# Refining a minibinder against a DUF6946 family protein

The target is a DUF6946 family protein from Novosphingobium sp., and the binder is a 75-residue miniprotein. All structures here are computed, so every effect on binding is a prediction rather than a measurement.

Target sequence: MKQPADVIPHLGKPSHWKQGRSAKSLADSWFFAGDIPASIRALLAQSEYLAGAELLEAWLERETDLQDGRATPSQTDLLALLGIGEKLAVLGIEAKVDESFGPLVSEWLDGGSAGKTHRLARLCELFELNSTEVRDLRYQLFHRTAASILEAKRFRSDVAVLIVQSFGDVTLDIPNHMT

Starting binder: MLEINQNEKDKNLVMLMLKFDGKAEIVYQKDGKLIVKEASKKKAVLALGSIDEKKDKKGNISEYSVKEIEKILKE

Predicted starting complex, target first:
């Protein structure tokens, strides 16, 4: 039986999915799917290594200690543990709906407080980069990539993955077009 | 996903995969197609972090960011 678009959207939609906030839009797409959403699966399928990944666990607003002594953790919008046969991968997702990526590393560093300088050095060590190489990167993308690596190490995973995902319309990522 | 969204806002298309044994893959969208590139871990992280909203339209990965990614990966 053919399902028209008007009928499909009522399945599983939370009442708050139209708010446009990036973390909420992301959470709604994963909650509604009950698994890795189709748009994310299409992206994973581009890598032979990640194709066929199975969702083992997911966390919303996952706080990761960056192991630099500062109280403020990195917060990943969604972190997922994936199974790839007998191997593991950690997937971090940065979601954007009309939101900026925040400051450059150089802008965040500002006057270079001792705490910020130490954090930057710790992050650079993790990537084997020096501080001059990273000044023009987006700080949020940099520390969330670091969080994915640290979580992958914590879970003894073989791979860390970061996806930057822009949401235009949450309805398109909910399987109302796929049911 | 059978219906590809043509709106620039819905192109959400950078994935970085870092294998701890040395190599990385970065996936991004260009001209409606997904492009997969292998790169060193360092280059891939620099490419991902170079996404720049000031030169892109707000909140979206754009042609400028794709050009920067490709420039870094070619070096």
């Amino acid at each position: 039986m053919k399902q028209p678009a008007d009928v499909i959207p009522h399945l599983g939609k939370p009442s708050h999915w139209k708010q446009g906030r990036s973390a909420k839009s992301l959470a709604d797409s994963w909650f509604f799917a009950g698994d890795i959403p189709a748009s994310i699966r299409a992206l994973l399928a581009q890598s032979e290594y990640l194709a066929g990944a199975e969702l083992l666990e997911a966390w919303l607003e996952r706080e990761t200690d960056l192991q630099d002594g500062r109280a403020t953790p990195s917060q990943t919008d969604l972190l997922a543990l994936l199974g790839i046969g007998e191997k593991l991968a950690v997937l971090g997702i940065e979601a954007k709906v009309d939101e900026s990526f925040g400051p450059l590393v150089s802008e965040w560093l500002d006057g270079g407080s001792a705490g910020k300088t130490h954090r930057l050095a710790r992050l650079c060590e993790l990537f084997e980069l020096n501080s001059t190489e990273v000044r023009d990167l987006r700080y949020q993308l940099f520390h969330r990539t670091a969080a994915s690596i640290l979580e992958a190490k914590r879970f003894r995973s073989d791979v860390a993955v970061l996806i930057v995902q822009s949401f235009g319309d949450v309805t398109l990522d909910i399987p109302n077009h796929m049911t | 996903m059978l219906e590809i969204n043509q709106n620039e806002k819905d192109k959400n298309l950078v994935m970085l995969m870092l294998k701890f044994d040395g190599k990385a893959e970065i996936v991004y969208q260009k001209d409606g197609k997904l492009i997969v590139k292998e790169a060193s871990k360092k280059k891939a992280v620099l490419a991902l972090g170079s996404i720049d909203e000031k030169k892109d339209k707000k909140g979206n990965i754009s042609e400028y960011s794709v050009k920067e990614i490709e420039k870094i990966l070619k070096e």

The binder's first strand lies along a target strand, with V14, L16, L18 and F20 making backbone hydrogen bonds to target V164, L162, A160 and D158. Binder M15 and M17 rest against a mostly hydrophobic surface around target L50. From the binder's second helix, V45 and L46 reach target F127, F142, L129 and L137.

Each step changes the best design so far, called the parent, and is compared with it.

## Step 1: N5E

With N5E, predicted affinity stays about the same. N5, in the binder's first helix, lies against target L172, whereas glutamate finds no steady partner. That contact appears dispensable, and the parent is kept.

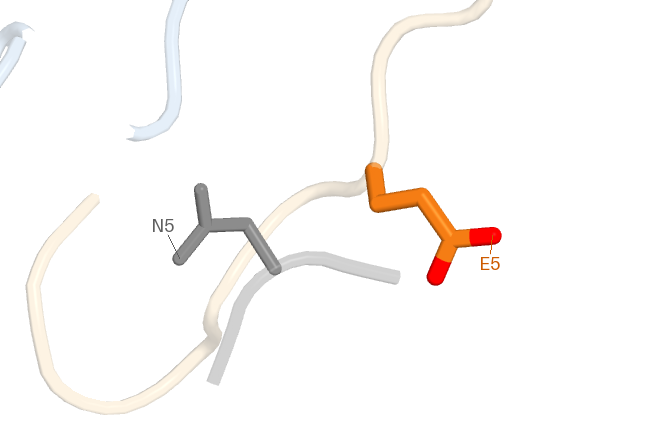
N5E, with the old binder laid onto the new pose and no target residue near enough to draw; close-ups show old side chains in gray, new ones in orange and target residues in blue. Throughout, dashed lines are the polar contacts of just the one model drawn; the text goes by what most predictions agree on, which may be fewer bonds.

## Step 2: M17L, E53G and I61F

Together, M17L, E53G and I61F leave predicted affinity level. In the first strand, L17 keeps methionine's contacts with target L50 and V159 but loses Y49 and V161. In the loops, G53 gives up a hydrogen bond to the backbone of target F101, and F61 only grazes target V164. The parent stays.

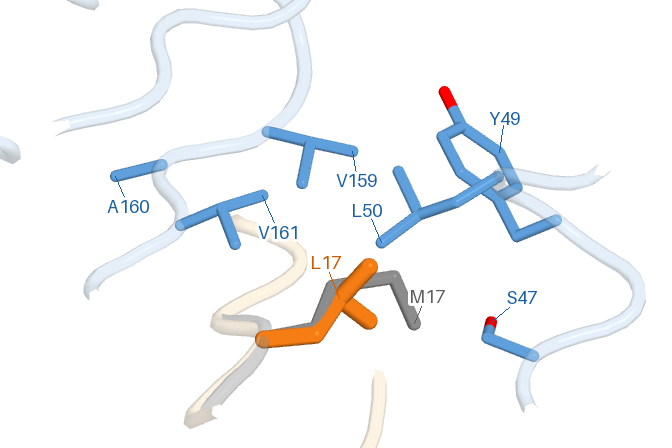
M17L beside target S47, Y49, L50, V159, A160 and V161.

## Step 3: M1W, V45E and L46P

Combining M1W, V45E and L46P is expected to hurt badly. The variant cannot be placed reliably, so its contacts are unknown. In the parent, M1 has no steady partner, while V45 and L46 cover hydrophobic target residues. A charge facing target F127 and F142, or a proline disrupting the binder's helix, could each be responsible. All are discarded.

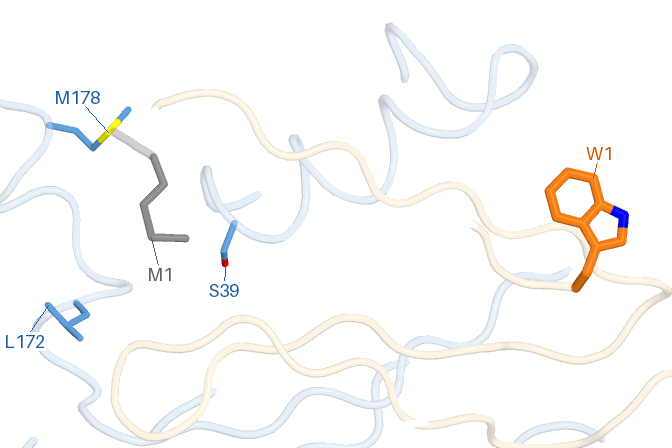
M1W, with the variant laid onto the parent's pose, near target S39, L172 and M178.

## Step 4: K19P

Predicted affinity rises with K19P. In the first strand, lysine lies against target Y49, while proline only brushes target D158 and V159, and neighboring M17 and F20 lose some contacts. The contacts do not explain the gain, though proline may hold the backbone in a favorable shape. This variant becomes the parent.

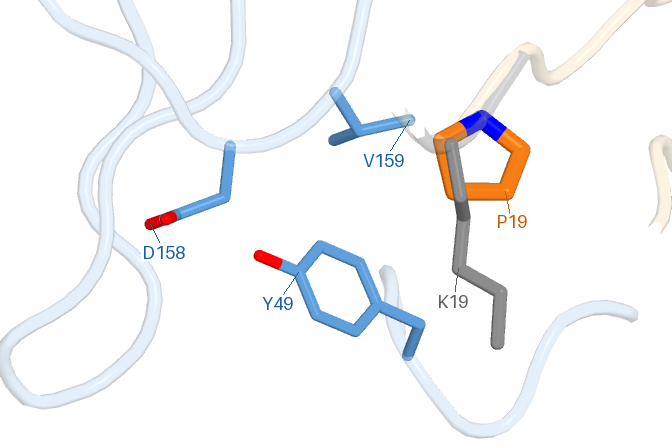
K19P among target Y49, D158 and V159.

## Step 5: L16K

L16K makes predicted affinity fall sharply. The strand's backbone hydrogen bond to target L162 survives, and lysine even adds side-chain contact with that residue. The likely cost is a charge in hydrophobic surroundings, where it would shed water without gaining a partner. L16 stays.

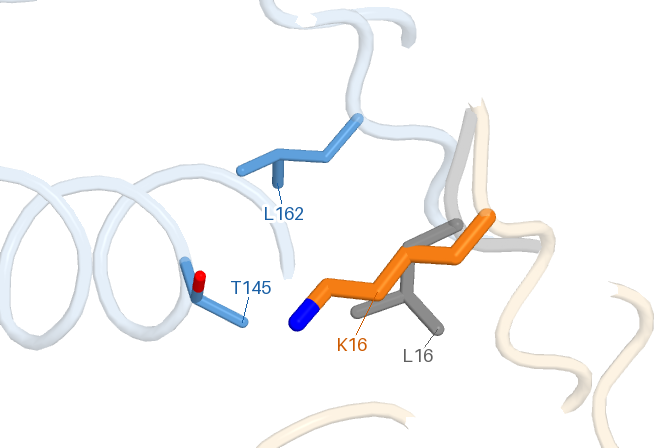
L16K next to target T145 and L162.

## Step 6: L2I

L2I makes no real difference to predicted affinity. Near the binder's N-terminus, leucine rests on target F32, which isoleucine scarcely reaches. This contact seems to matter little, and the parent is unchanged.

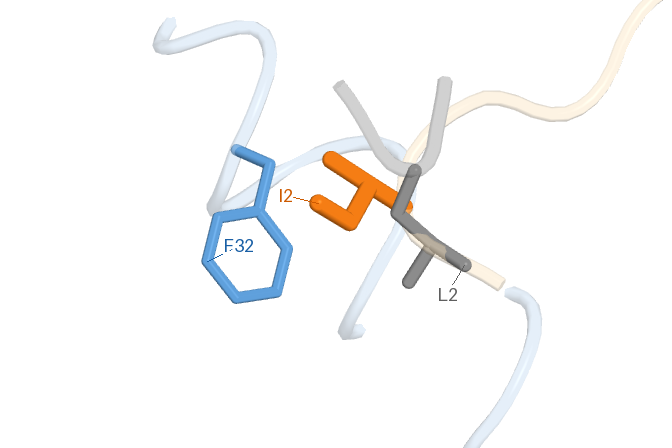
L2I beside target F32.

## Step 7: N12D

Predicted affinity holds steady with N12D. Early in the first strand, asparagine only skims target V164, Q165 and S166, while aspartate forms a backbone hydrogen bond with S166. The extra pairing brings no clear benefit here, and the change is not adopted.

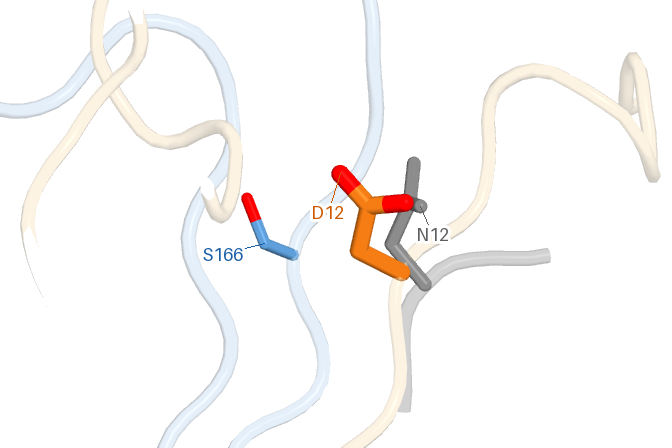
N12D beside target S166.

## Step 8: V14T, L18A and K42R

Predicted affinity falls when V14T, L18A and K42R are combined. T14 and A18 keep their backbone hydrogen bonds, but alanine no longer reaches target I149. In the second helix, R42 trades a hydrogen bond to the backbone of target E128 for a salt bridge with target E133. Lost hydrophobic contact at position 18 is a plausible cause, though no change is isolated. The parent stands.

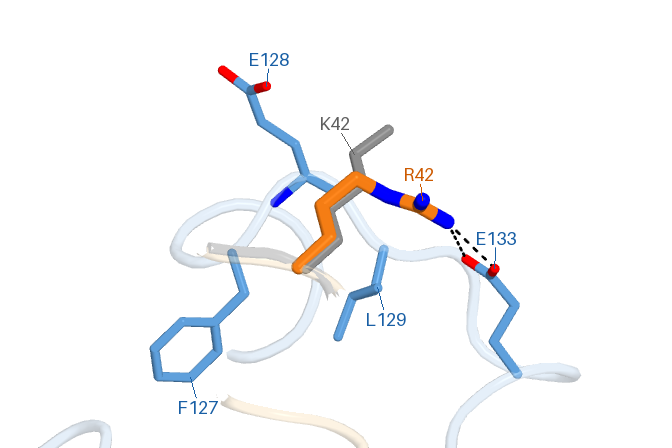
K42R with target F127, E128, L129 and E133.

## Step 9: V45I

V45I is expected neither to help nor to hurt. The larger helix residue keeps contact with target F127 but loses F142, and binder F20 loses target A152 and K153. Another branched hydrophobic side chain seems acceptable here, but V45 remains.

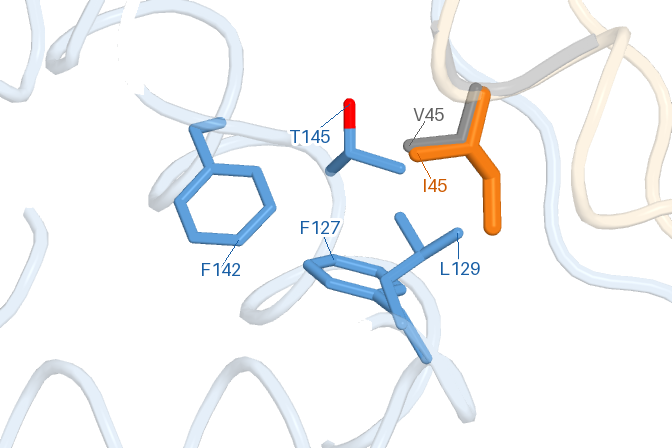
V45I facing target F127, L129, F142 and T145.

## Step 10: E53I

After E53I, predicted affinity is essentially unchanged. The loop glutamate touches target K96, S100 and F101, while isoleucine keeps only F101. The charge appears unnecessary, and the parent is retained.

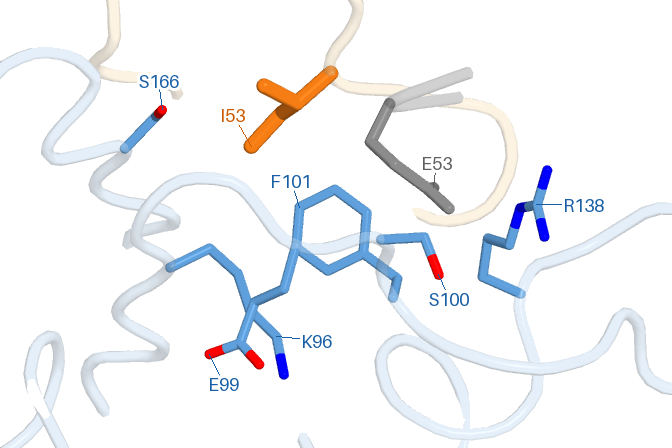
E53I near target K96, E99, S100, F101, R138 and S166.

## Step 11: K9N

K9N has little effect on predicted affinity. Lysine in the first helix lies against target D173, whereas asparagine only grazes target S166. The opposite charges seem to contribute little, perhaps because water screens them. The change is dropped.

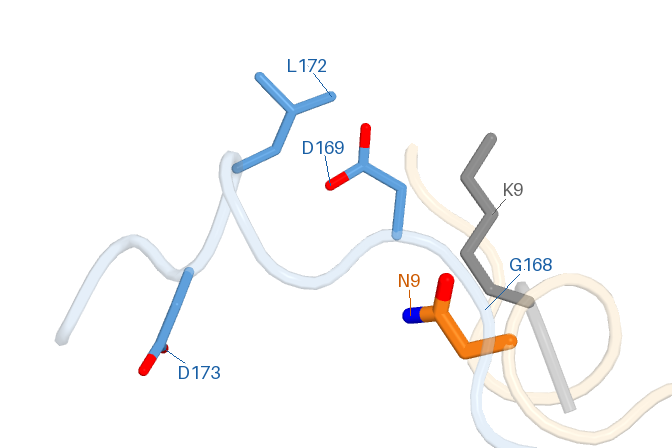
K9N near target G168, D169, L172 and D173.

## Step 12: L13F, M15S and E53Q

The set L13F, M15S and E53Q comes out even in predicted affinity. F13 adds target I163 to leucine's contacts with L43 and Q165. S15 loses target L44, L50 and V161 but hydrogen-bonds to the backbone of L162, while Q53 largely lets go of the target. Gains and losses may cancel, especially as binder M17 picks up target L43 and V161. The parent stays.

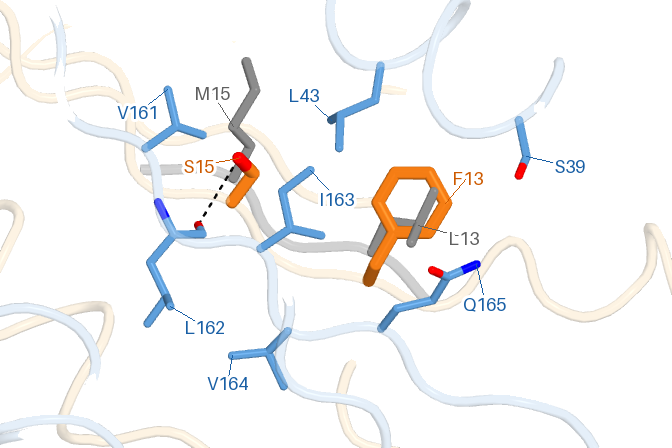
M15S and L13F with target S39, L43 and V161 through Q165.

## Step 13: L18D, L46K and G49A

L18D, L46K and G49A together are expected to hurt. D18 loses contact with target I149 and the backbone hydrogen bond to A160. In the helix, K46 adds a salt bridge with target E133, and A49 reaches target L137 and L141. The pose shifts, and binder V14 loses its pairing with target V164. Disturbed strand pairing may outweigh the new contacts, and the set is rejected.

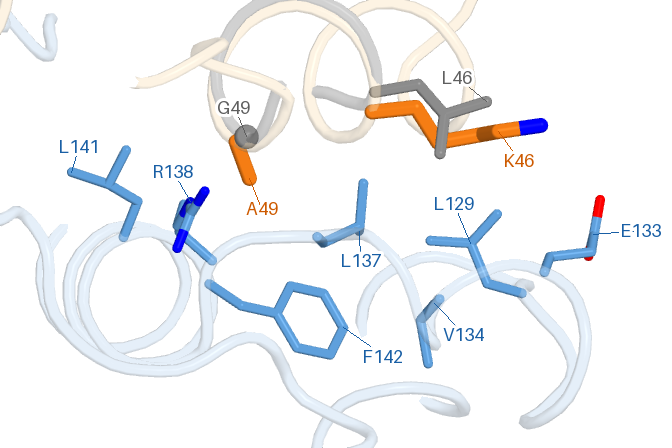
L46K and G49A among target L129, E133, V134, L137, R138, L141 and F142.

## Step 14: D10K, L34I and K58L

Predicted affinity hardly moves with D10K, L34I and K58L. Loop residue 10 loses target F167, and I34, in the third strand, keeps target Q46 but loses L43. The pose shifts, with L58 newly meeting target D98, E99 and S100. This exchange offers no evident advantage, so the parent is kept.

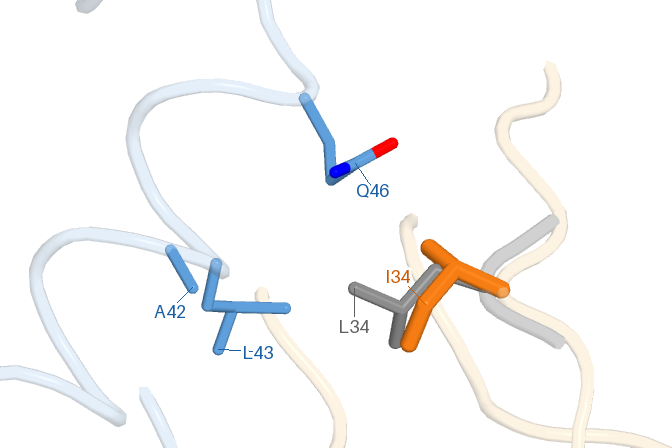
L34I beside target A42, L43 and Q46.

## Step 15: E25S, K42T and V45I

E25S, K42T and V45I yield much the same predicted affinity. S25, in the second strand, loses the hydrogen bond to target S47. T42 still touches target E128 and L129 but forms no hydrogen bond, and I45 again loses target F142. Neither hydrogen bond looks essential. The parent remains.

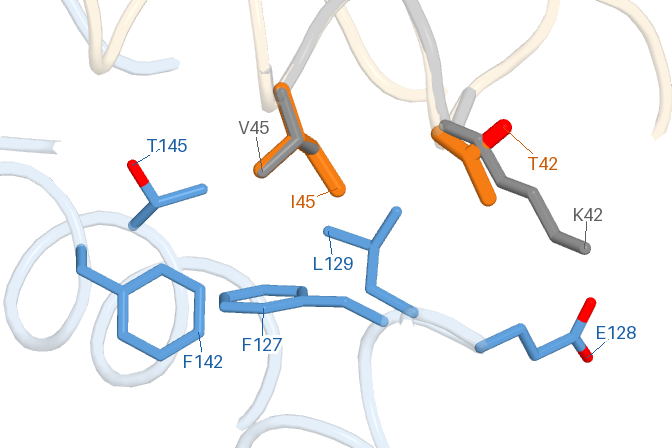
V45I and K42T with target F127, E128, L129, F142 and T145.

## Step 16: E3H, K9Q and D10E

No shift in predicted affinity follows E3H, K9Q and D10E. Position 3 has no steady partner either way, and Q9 gives up target D173. The longer E10 leaves target F167 to hydrogen-bond with S39 and Q165. These bonds may merely replace ones made with water, and the changes are set aside.

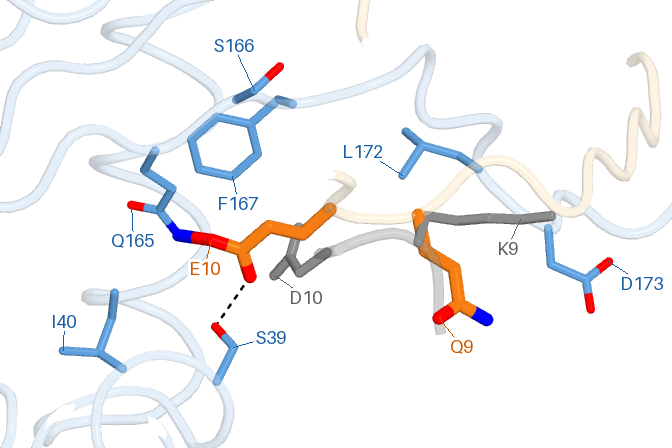
D10E and K9Q near target S39, I40, Q165, S166, F167, L172 and D173.

## Step 17: N12D, L13F and M17A

With N12D, L13F and M17A, predicted affinity rises. D12 again pairs with the backbone of target S166, and F13 adds target S39 and I40 to leucine's contacts. A17 only brushes target L50 and V159, where methionine sat firmly, while binder P19 gains target Y49 and F20 gains I149 and S157.

A smaller residue 17 may let the strand settle as F13 covers more surface. However, N12D was neutral alone and L13F was part of a neutral set, so the credit belongs to the combination. This variant becomes the parent.

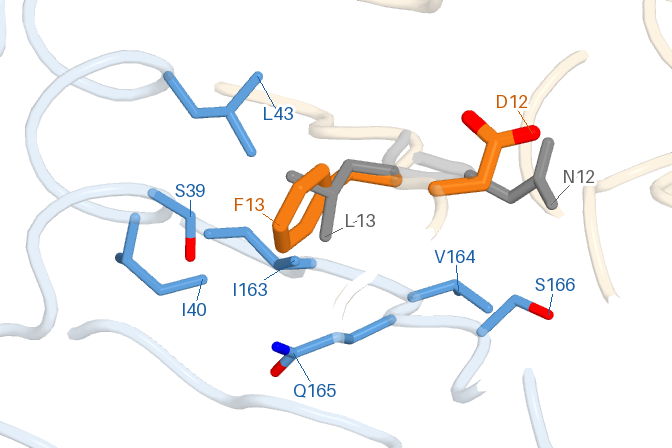
L13F and N12D with target S39, I40, L43 and I163 through S166.

## The resulting design

The best design carries N12D, L13F, M17A and K19P, all in the first strand. Its predicted affinity is far above that of the start, and its interface is modeled with confidence.

Final binder: MLEINQNEKDKDFVMLALPFDGKAEIVYQKDGKLIVKEASKKKAVLALGSIDEKKDKKGNISEYSVKEIEKILKE

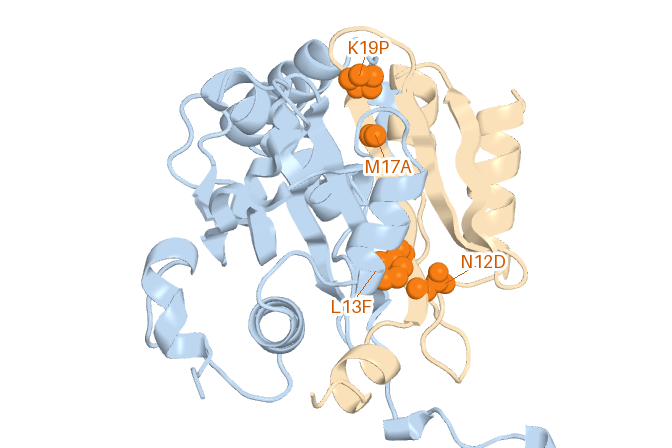
The whole final complex, with the target in pale blue, the binder in pale orange and side chains that differ from the start as orange spheres.

## What this target wants

The predictions favor a binder strand whose positions 12, 14, 16, 18 and 20 pair with the target backbone from S166 to D158, backed by hydrophobic side chains. They support leucine at 16 and probably at 18, beside target I149. In the best design, F13 and M15 cover the patch around target L43, and F20 sits against I149, A152 and K153. Proline is favored at 19, and alanine suits 17 alongside D12 and F13.

On the second helix, the models favor valine or isoleucine at 45, against target F127, and retain leucine at 46, against target L129 and L137. Binder positions 2, 5, 9, 10 and 53 appear more forgiving.

The clearest thing to avoid is lysine at 16. Shrinking or charging residue 18, charging 45 or 46, and putting proline at 46 also look risky, though each was tried only in combination. New salt bridges to target E133 do not rescue predicted affinity in the variants that form them.